How do you grip a patch of protein where greasy side chains sit right beside charged ones? This mostly helical site on a glutaredoxin domain-containing protein from Blepharisma stoltei mixes leucine and tyrosine with arginine, lysine and aspartate. A binder has to cover the nonpolar surface without cutting polar groups off from water or a partner. Everything said here about structures and binding comes from computational prediction, not measurement.

The target: MGAYCCSSQEPTRDDFSIENEVKDSNVVVFSKPGCTDSLRAKTLLYSIDALPKVIEVNKRTYYLKEKLKLETKQESFPYVFIAGKFIGGYEELQNQINKGTIQKMLKDENNKQTQ

The starting design, a 94-residue minibinder: QNAREFLKEAKKLLKSGLSLKEVAEKVAKAYKKYKGSLTKDVVKEFAKAMKEYAKKDKSLRYMIKLLEEELNDISVIDVMDSFIEIFVNRGKNQ

Predicted structure:
Amino acid sequence: MGAYCCSSQEPTRDDFSIENEVKDSNVVVFSKPGCTDSLRAKTLLYSIDALPKVIEVNKRTYYLKEKLKLETKQESFPYVFIAGKFIGGYEELQNQINKGTIQKMLKDENNKQTQ
Amino acid sequence: QNAREFLKEAKKLLKSGLSLKEVAEKVAKAYKKYKGSLTKDVVKEFAKAMKEYAKKDKSLRYMIKLLEEELNDISVIDVMDSFIEIFVNRGKNQ
């Protein structure tokens, strides 16, 4: 496999939808292995008992980065989604957690799902 | 050597009976003092001590598990900086 090609063993690129991935889980982090800010985002979410669905983006799935960049206009990992809403990277997540915004969003979402 | 001093000081603080906020702040101060000398082995020992401290704190245990996992892929300093920053922040919000 050359440097120009993603693995053919993955699901097709056309089958993947960021919207579908983030609507099925209240907390979603697109993470890159070895990325310090991705580590920070996951750790921060654990610290408030908000266990994330983590989607690791590696050499085989790098096409996800292109889709994330196009849809969010953000260049760097991580990509954090709370209740289907794009929050940003680590700094944006930290800021919103410090304001209590993330905690409120998750509380409101749990109320809807308890029916 | 200096890494061992951090570990010794951190273990003492984790057994002190101080509040989460105080423990986090004092551990962070010790970390800042010694961070340049930390090794992966000492950080693994710190994680073991933190697990004992966090027996009844599920969120903190998840944070420690992630710390241990990421030592394979991220530098000791970056992993510890990330953990300590968030540990302190958590202590302030309790």
């Amino acid at each position: 496999m050359g440097a120009y090609c993603c693995s053919s063993q993955e699901p097709t690129r056309d089958d993947f939808s960021i919207e579908n991935e983030v609507k099925d889980s209240n907390v979603v982090v697109f993470s890159k292995p070895g990325c310090t800010d991705s580590l920070r985002a996951k750790t921060l979410l654990y610290s408030i008992d908000a266990l994330p669905k983590v989607i690791e983006v590696n050499k085989r799935t790098y096409y996800l980065k292109e889709k994330l960049k196009l849809e969010t206009k953000q260049e760097s990992f991580p990509y954090v989604f709370i209740a289907g809403k794009f929050i940003g990277g680590y700094e944006e997540l930290q800021n919103q957690i410090n304001k209590g915004t993330i905690q409120k969003m998750l509380k409101d979402e749990n109320n809807k799902q308890t029916q | 050597q200096n890494a061992r001093e951090f570990l010794k000081e951190a273990k003492k603080l984790l057994k002190s009976g101080l509040s989460l906020k105080e423990v986090a702040e004092k551990v962070a101060k010790a970390y800042k003092k010694y961070k340049g000398s930390l090794t992966k082995d000492v950080v693994k020992e710190f994680a073991k001590a933190m697990k004992e401290y966090a027996k009844k704190d599920k969120s903190l245990r998840y944070m420690i598990k992630l710390l241990e996992e990421e030592l394979n892929d991220i530098s000791v300093i970056d992993v510890m900086d990330s953990f300590i920053e968030i540990f302190v922040n958590r202590g302030k919000n309790q």

The binder meets the target through its fourth and fifth helices and the loop between them. Each variant is built on the running best, initially this starting design, and its mutations carry forward only if it does better.

## Variant 1: Glu70Ile

Binder Glu70, on helix 4, rests against target Leu39 and forms a salt bridge with target Lys42. With Glu70Ile, predicted affinity falls sharply.

The binder no longer has a reliable pose, so there are no new contacts to read. A branched, nonpolar side chain may be poorly suited to a spot so near a charged lysine.

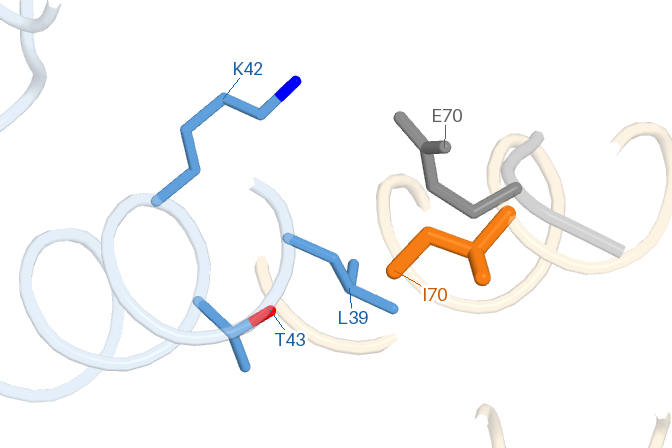
Glu70Ile laid onto the earlier design's pose, with the old side chain gray, the new one orange, and target Leu39, Lys42 and Thr43 blue. In every panel, a dashed line is a polar contact in that particular model; the text goes by what most predictions agree on, which may be fewer bonds.

## Variant 2: Lys58Leu, Ser82Met, Arg90Lys

Binder Lys58, on helix 4, grazes target Asp49. On helix 5, Ser82 sits against target Leu39 and Arg40, while Arg90 lies against target Ser47 and hydrogen bonds to its backbone. The three mutations leave the binder's modelled hold much looser.

Leu58 has no lasting contact, Met82 additionally reaches target Thr43, and Lys90 loses the hydrogen bond. Binder Ile86 also slips off target Arg40. Crowding by methionine or the missing bond could be responsible, but the effects cannot be separated.

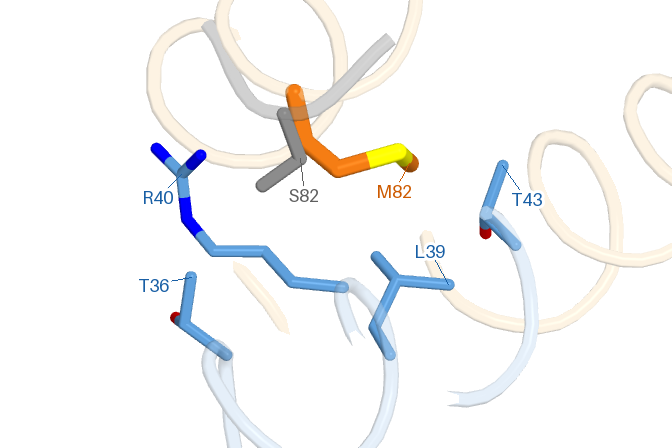
Ser82Met with target Thr36, Leu39, Arg40 and Thr43.

## Variant 3: Met63Ala

Binder Met63 extends from helix 4 across target Thr43, Tyr46 and Ser47. For the Met63Ala variant, computed affinity drops far below the running best.

Of those three, alanine reaches only Tyr46. Helix 5 also loses contacts with target Leu39 and Arg40, although binder Arg90 gains a salt bridge to target Asp49. The long, flexible methionine probably fills a space that helps seat both helices.

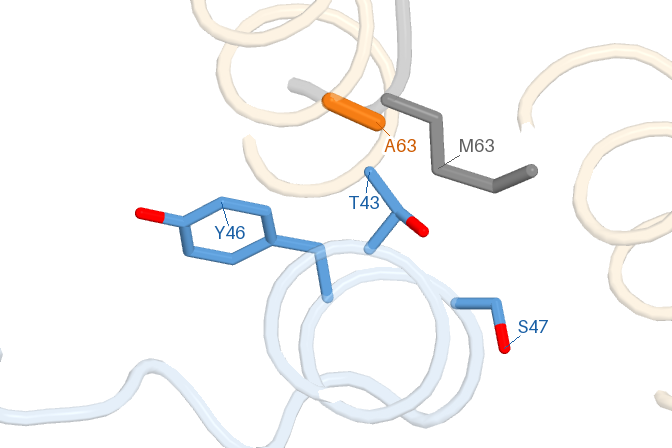
Met63Ala with target Thr43, Tyr46 and Ser47.

## Variant 4: Glu85Arg

Binder Glu85, on helix 5, forms a salt bridge with target Arg40, and Glu85Arg reverses its charge. The predicted outcome is a large loss of affinity.

Two positive side chains now sit close together, and binder Val79 and Ile86 lose contact with target Leu39 and Arg40, respectively. New contacts at target Ser47 and Asp49 do not compensate. Charge repulsion is the likely cause.

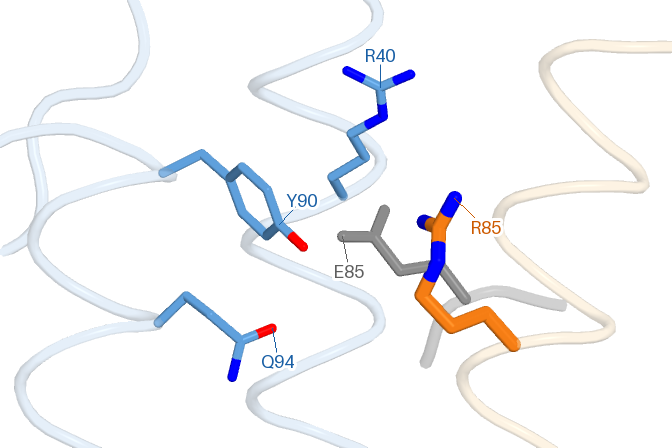
Glu85Arg with target Arg40, Tyr90 and Gln94.

## Variant 5: Leu66Ala, Glu70Gln, Asn89Asp

On helix 4, binder Leu66 touches target Leu39, Lys42, Thr43 and Tyr46, and Glu70 pairs with that same lysine. On helix 5, Asn89 brushes target Gln94 and Asn98. With all three mutated, predicted affinity stays about where it was.

Ala66 keeps only target Tyr46, Asp89 has no stable partner, and binder Ser82 leaves target Leu39. Gln70 trades the salt bridge for a hydrogen bond to the backbone of target Gly34. Gains and losses may cancel, so this does not show that Leu66 is dispensable.

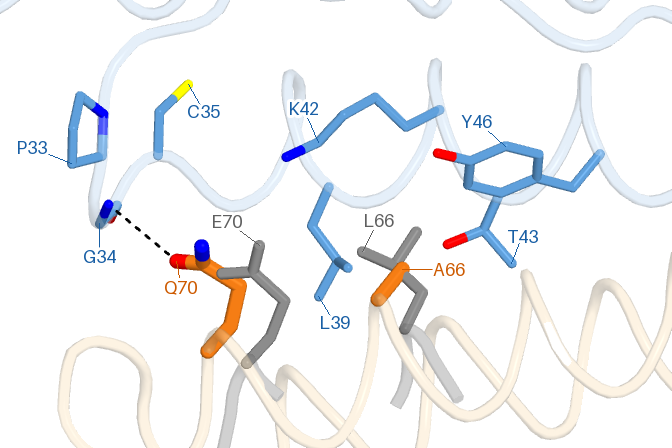
Leu66Ala and Glu70Gln with target residues including Gly34, Leu39, Lys42, Thr43 and Tyr46.

## Variant 6: Glu70Lys

The running best still has Glu70 beside target Leu39 and Lys42. Glu70Lys leaves its expected hold on the target far looser.

No dependable binding pose emerges. A plausible reason is that the mutation puts a positive charge next to the target's own lysine, turning attraction into repulsion.

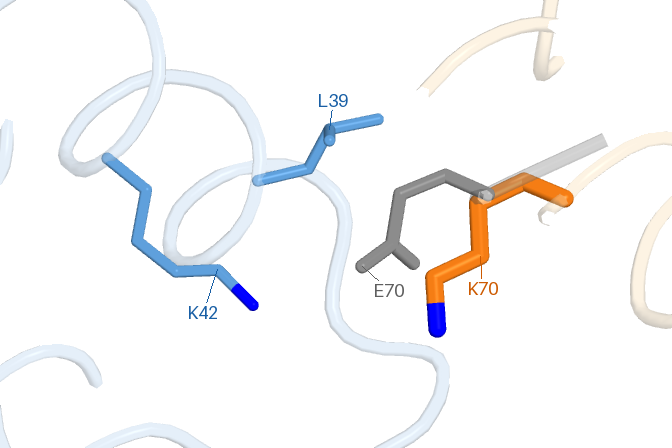
Glu70Lys with target Leu39 and Lys42.

## Variant 7: Tyr62Arg

Binder Tyr62, on helix 4, leans on target Tyr46 and Leu51. For the Tyr62Arg variant, predicted affinity rises, and it becomes the running best.

Arginine touches the same two residues, so the contacts alone do not explain the gain. Its long hydrocarbon stem may preserve the packing while its positive tip suits the neighbourhood of target Asp49.

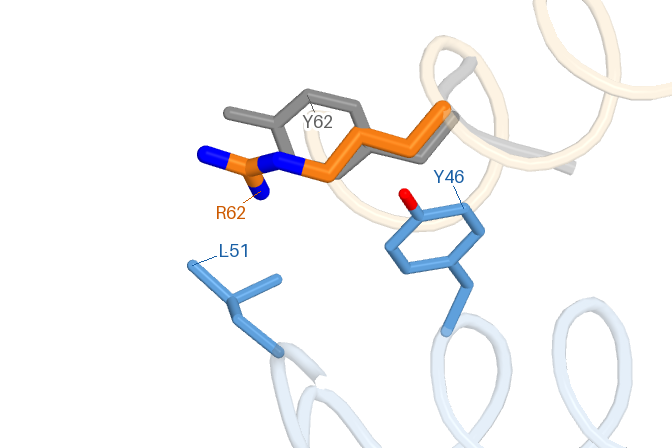
Tyr62Arg with target Tyr46 and Leu51.

## Variant 8: Lys56Asn

Binder Lys56 lies in a loop and has no persistent contact with the target. The prediction for Lys56Asn is essentially no change in affinity.

Asparagine finds no partner either, as one would expect of a position outside the interface.

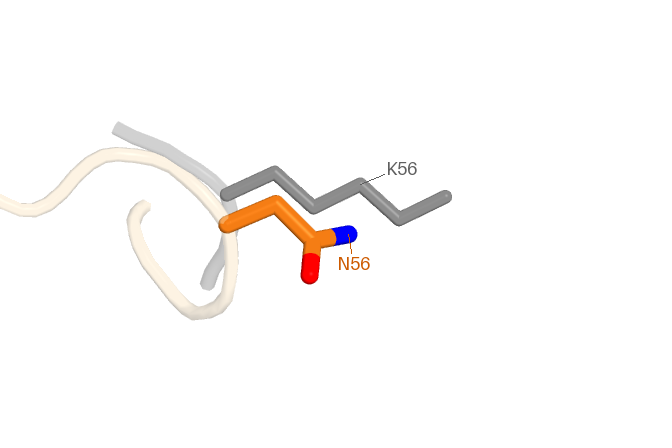
Lys56Asn, with no target residue near enough to draw.

## Variant 9: Glu70Asn

This mutation shortens and neutralizes binder Glu70, which touches target Leu39 and pairs with target Lys42. With Glu70Asn, computed affinity rises, and Asn70 joins Arg62 in the running best.

Asparagine stays against Leu39 without the salt bridge, while binder Ser82 loses touch with that leucine. No added contact accounts for the improvement. Perhaps a neutral amide is cheaper to partly bury than a carboxylate, yet polar enough for these surroundings.

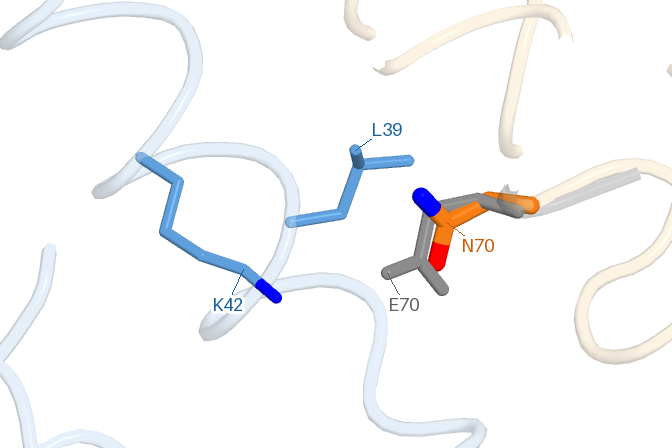
Glu70Asn with target Leu39 and Lys42.

## Variant 10: Arg62Trp, Asp73Asn, Ser82Glu

In the running best, Arg62 lies against target Tyr46 and Leu51 and now also forms a salt bridge with target Asp49. Binder Asp73, on helix 4, skims target Gly34, and Ser82 meets target Arg40. Together the mutations leave the predicted hold much looser.

The binder cannot be placed with confidence. Tryptophan removes a charge pairing and glutamate may crowd the serine's space, but no single mutation can be blamed.

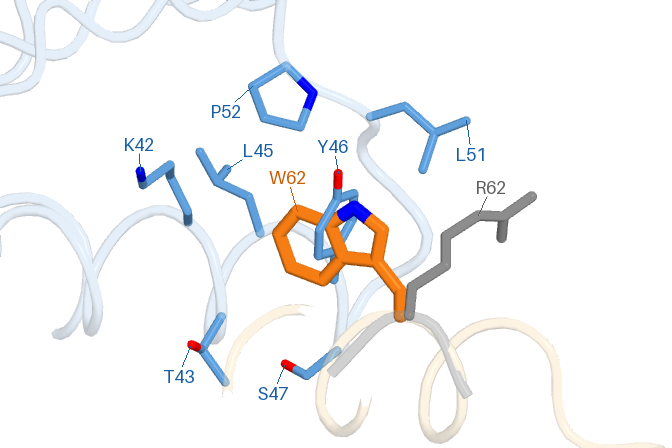
Arg62Trp laid onto the earlier design's pose, with target residues including Tyr46, Ser47 and Leu51.

## Variant 11: Glu85Asp

Binder Glu85 currently pairs with target Arg40 and hydrogen bonds to target Gln94. For the Glu85Asp variant, modelled affinity stays roughly level, so glutamate remains.

The shorter aspartate loses both interactions and only just reaches Arg40. Read alongside Glu85Arg, this suggests that avoiding a positive charge here matters more than making the salt bridge.

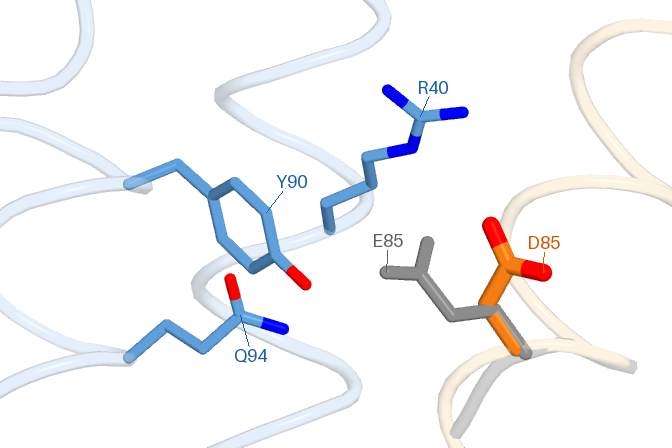
Glu85Asp with target Arg40, Tyr90 and Gln94.

## Variant 12: Ser59Gly, Ile86Ala, Asn89Val

Binder Ser59, on helix 4, hydrogen bonds to the backbone of target Tyr46 and Ser47. On helix 5, Ile86 covers target Arg40, Thr43 and Leu44, and Asn89 grazes target Gln94. The predicted outcome is a gain of affinity, and all three mutations enter the running best.

Gly59 gives up the hydrogen bonds. Ala86 keeps target Thr43 and Leu44, and Val89 joins it on that leucine. Binder Met63 regains contact with target Tyr46, while Ser82 returns to target Leu39 and hydrogen bonds to target Thr43. The smaller alanine may let helix 5 settle as valine adds nonpolar contact, but the credit belongs to the set.

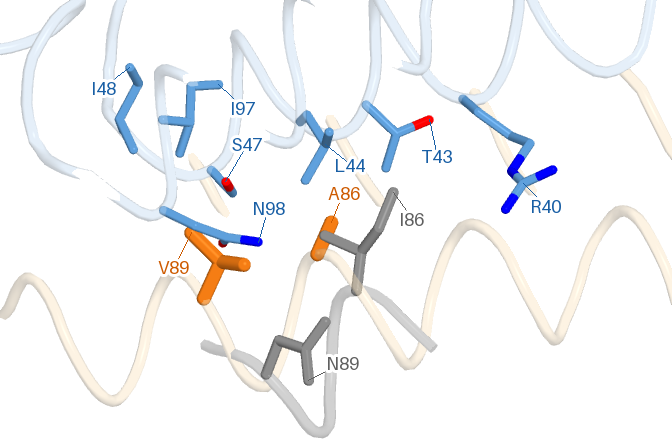
Ile86Ala and Asn89Val with target residues including Arg40, Thr43 and Leu44.

## Variant 13: Ile74Asn, Phe83Trp, Arg90Lys

Binder Ile74, in the connecting loop, rests on target Gly34 and Leu39, and Phe83, on helix 5, brushes target Thr43. Binder Arg90 hydrogen bonds to the backbone of target Tyr46 and Ser47 and pairs with target Asp49. With these three mutations, predicted affinity falls.

Asn74 loses the packing, Trp83 stays marginal, and Lys90 keeps the salt bridge but not the backbone bonds. Binder Asp78 and Ser82 lose contacts too, and binder Asp57 comes near the like-charged target Asp49. The losses at binder positions 74 and 90 are both plausible causes.

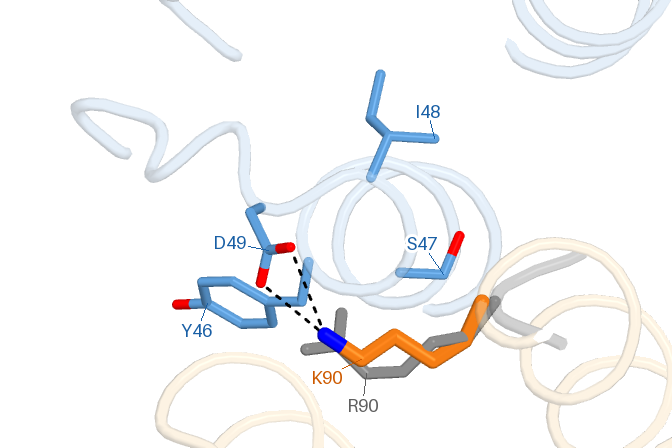
Arg90Lys with target Tyr46, Ser47, Ile48 and Asp49.

## Variant 14: Arg62Tyr, Arg90Gln, Asn93Ser

Binder Arg62 contacts target Tyr46 and Leu51, Arg90 holds its backbone bonds and salt bridge, and Asn93, on helix 5, hydrogen bonds to target Gln103. Mutating all three leaves the computed hold much as it was, and the running best stands.

Tyr62 keeps the same neighbours, Gln90 only rests against target Ser47, and Ser93 loses the hydrogen bond. Binder Asp57 again approaches target Asp49. The contacts do not explain the level result, which cautions against treating either arginine as essential.

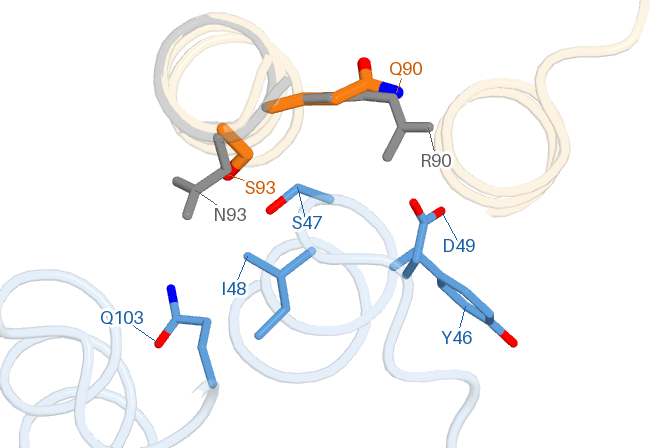
Arg90Gln and Asn93Ser with target Tyr46, Ser47, Ile48, Asp49 and Gln103.

## Variant 15: Asn70Asp

Binder Asn70 sits against target Leu39, and aspartate offers nearly the same shape with a negative charge. For the Asn70Asp variant, expected affinity falls relative to the running best.

The Leu39 contact survives, and no salt bridge to target Lys42 appears. The likely cost is partly shielding a charge from water without giving it a partner.

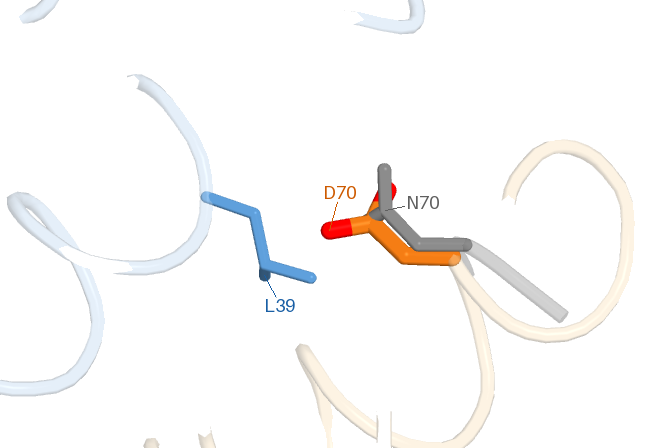
Asn70Asp with target Leu39.

## Variant 16: Asn70Leu

Asn70Leu replaces the binder's amide beside target Leu39 with a somewhat larger, nonpolar group. The prediction is a loss of affinity.

Leucine still touches Leu39, but binder Met63, Leu66 and Ile74 lose contact with target Thr43, Leu39 and Gly34, respectively. It seems to disturb the seating of its neighbours.

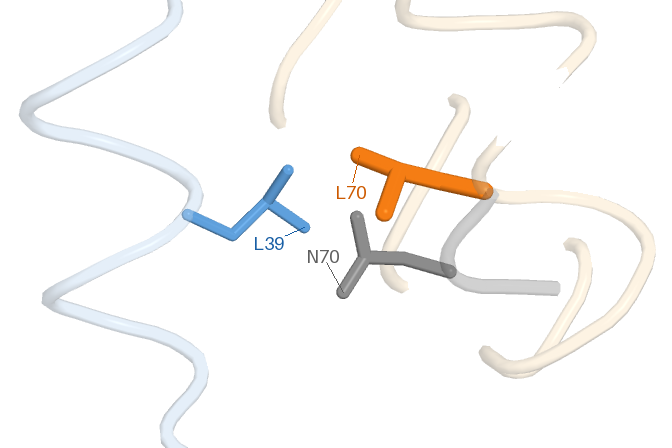
Asn70Leu with target Leu39.

## The overall best

Variant 12 is the overall best, carrying Ser59Gly, Tyr62Arg, Glu70Asn, Ile86Ala and Asn89Val. Its interface is modelled with confidence, and it is predicted to bind far better than the starting design.

Its sequence: QNAREFLKEAKKLLKSGLSLKEVAEKVAKAYKKYKGSLTKDVVKEFAKAMKEYAKKDKGLRRMIKLLEENLNDISVIDVMDSFIEAFVVRGKNQ

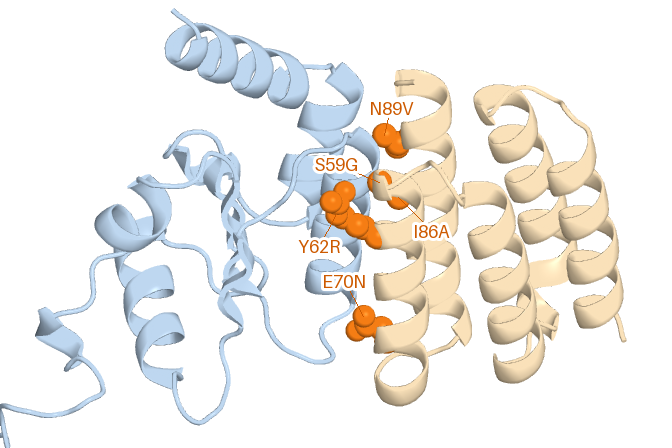
The whole final complex, with the target pale blue, the binder pale orange, and side chains that differ from the start as orange spheres.

## What this target wants

On binder helix 4, the predictions favor nonpolar cover for the target helix running from Leu39 to Ser47. The long Met63 has the clearest support, with Leu66 and the loop's Ile74 extending the contact. At binder position 62, arginine beats tyrosine as a single change. Position 70 does best with small, neutral, polar asparagine, ahead of the acidic, basic and hydrophobic alternatives tried.

On helix 5, the favored design sets small Ser82 and Ala86 against target Thr43, with Val89 on target Leu44, although these positions are tested only in combinations. Binder position 85 accepts either acid, and in the final model its glutamate hydrogen bonds to target Tyr90 and Gln94. Binder Asp78, Arg90 and Asn93 add further polar contacts, of which the last two appear replaceable.

The predictions argue most strongly against trimming binder Met63 to alanine, putting isoleucine at binder position 70, and facing target Arg40 or Lys42 with a positive charge. They suggest that a well-seated surface matters more here than making every available salt bridge.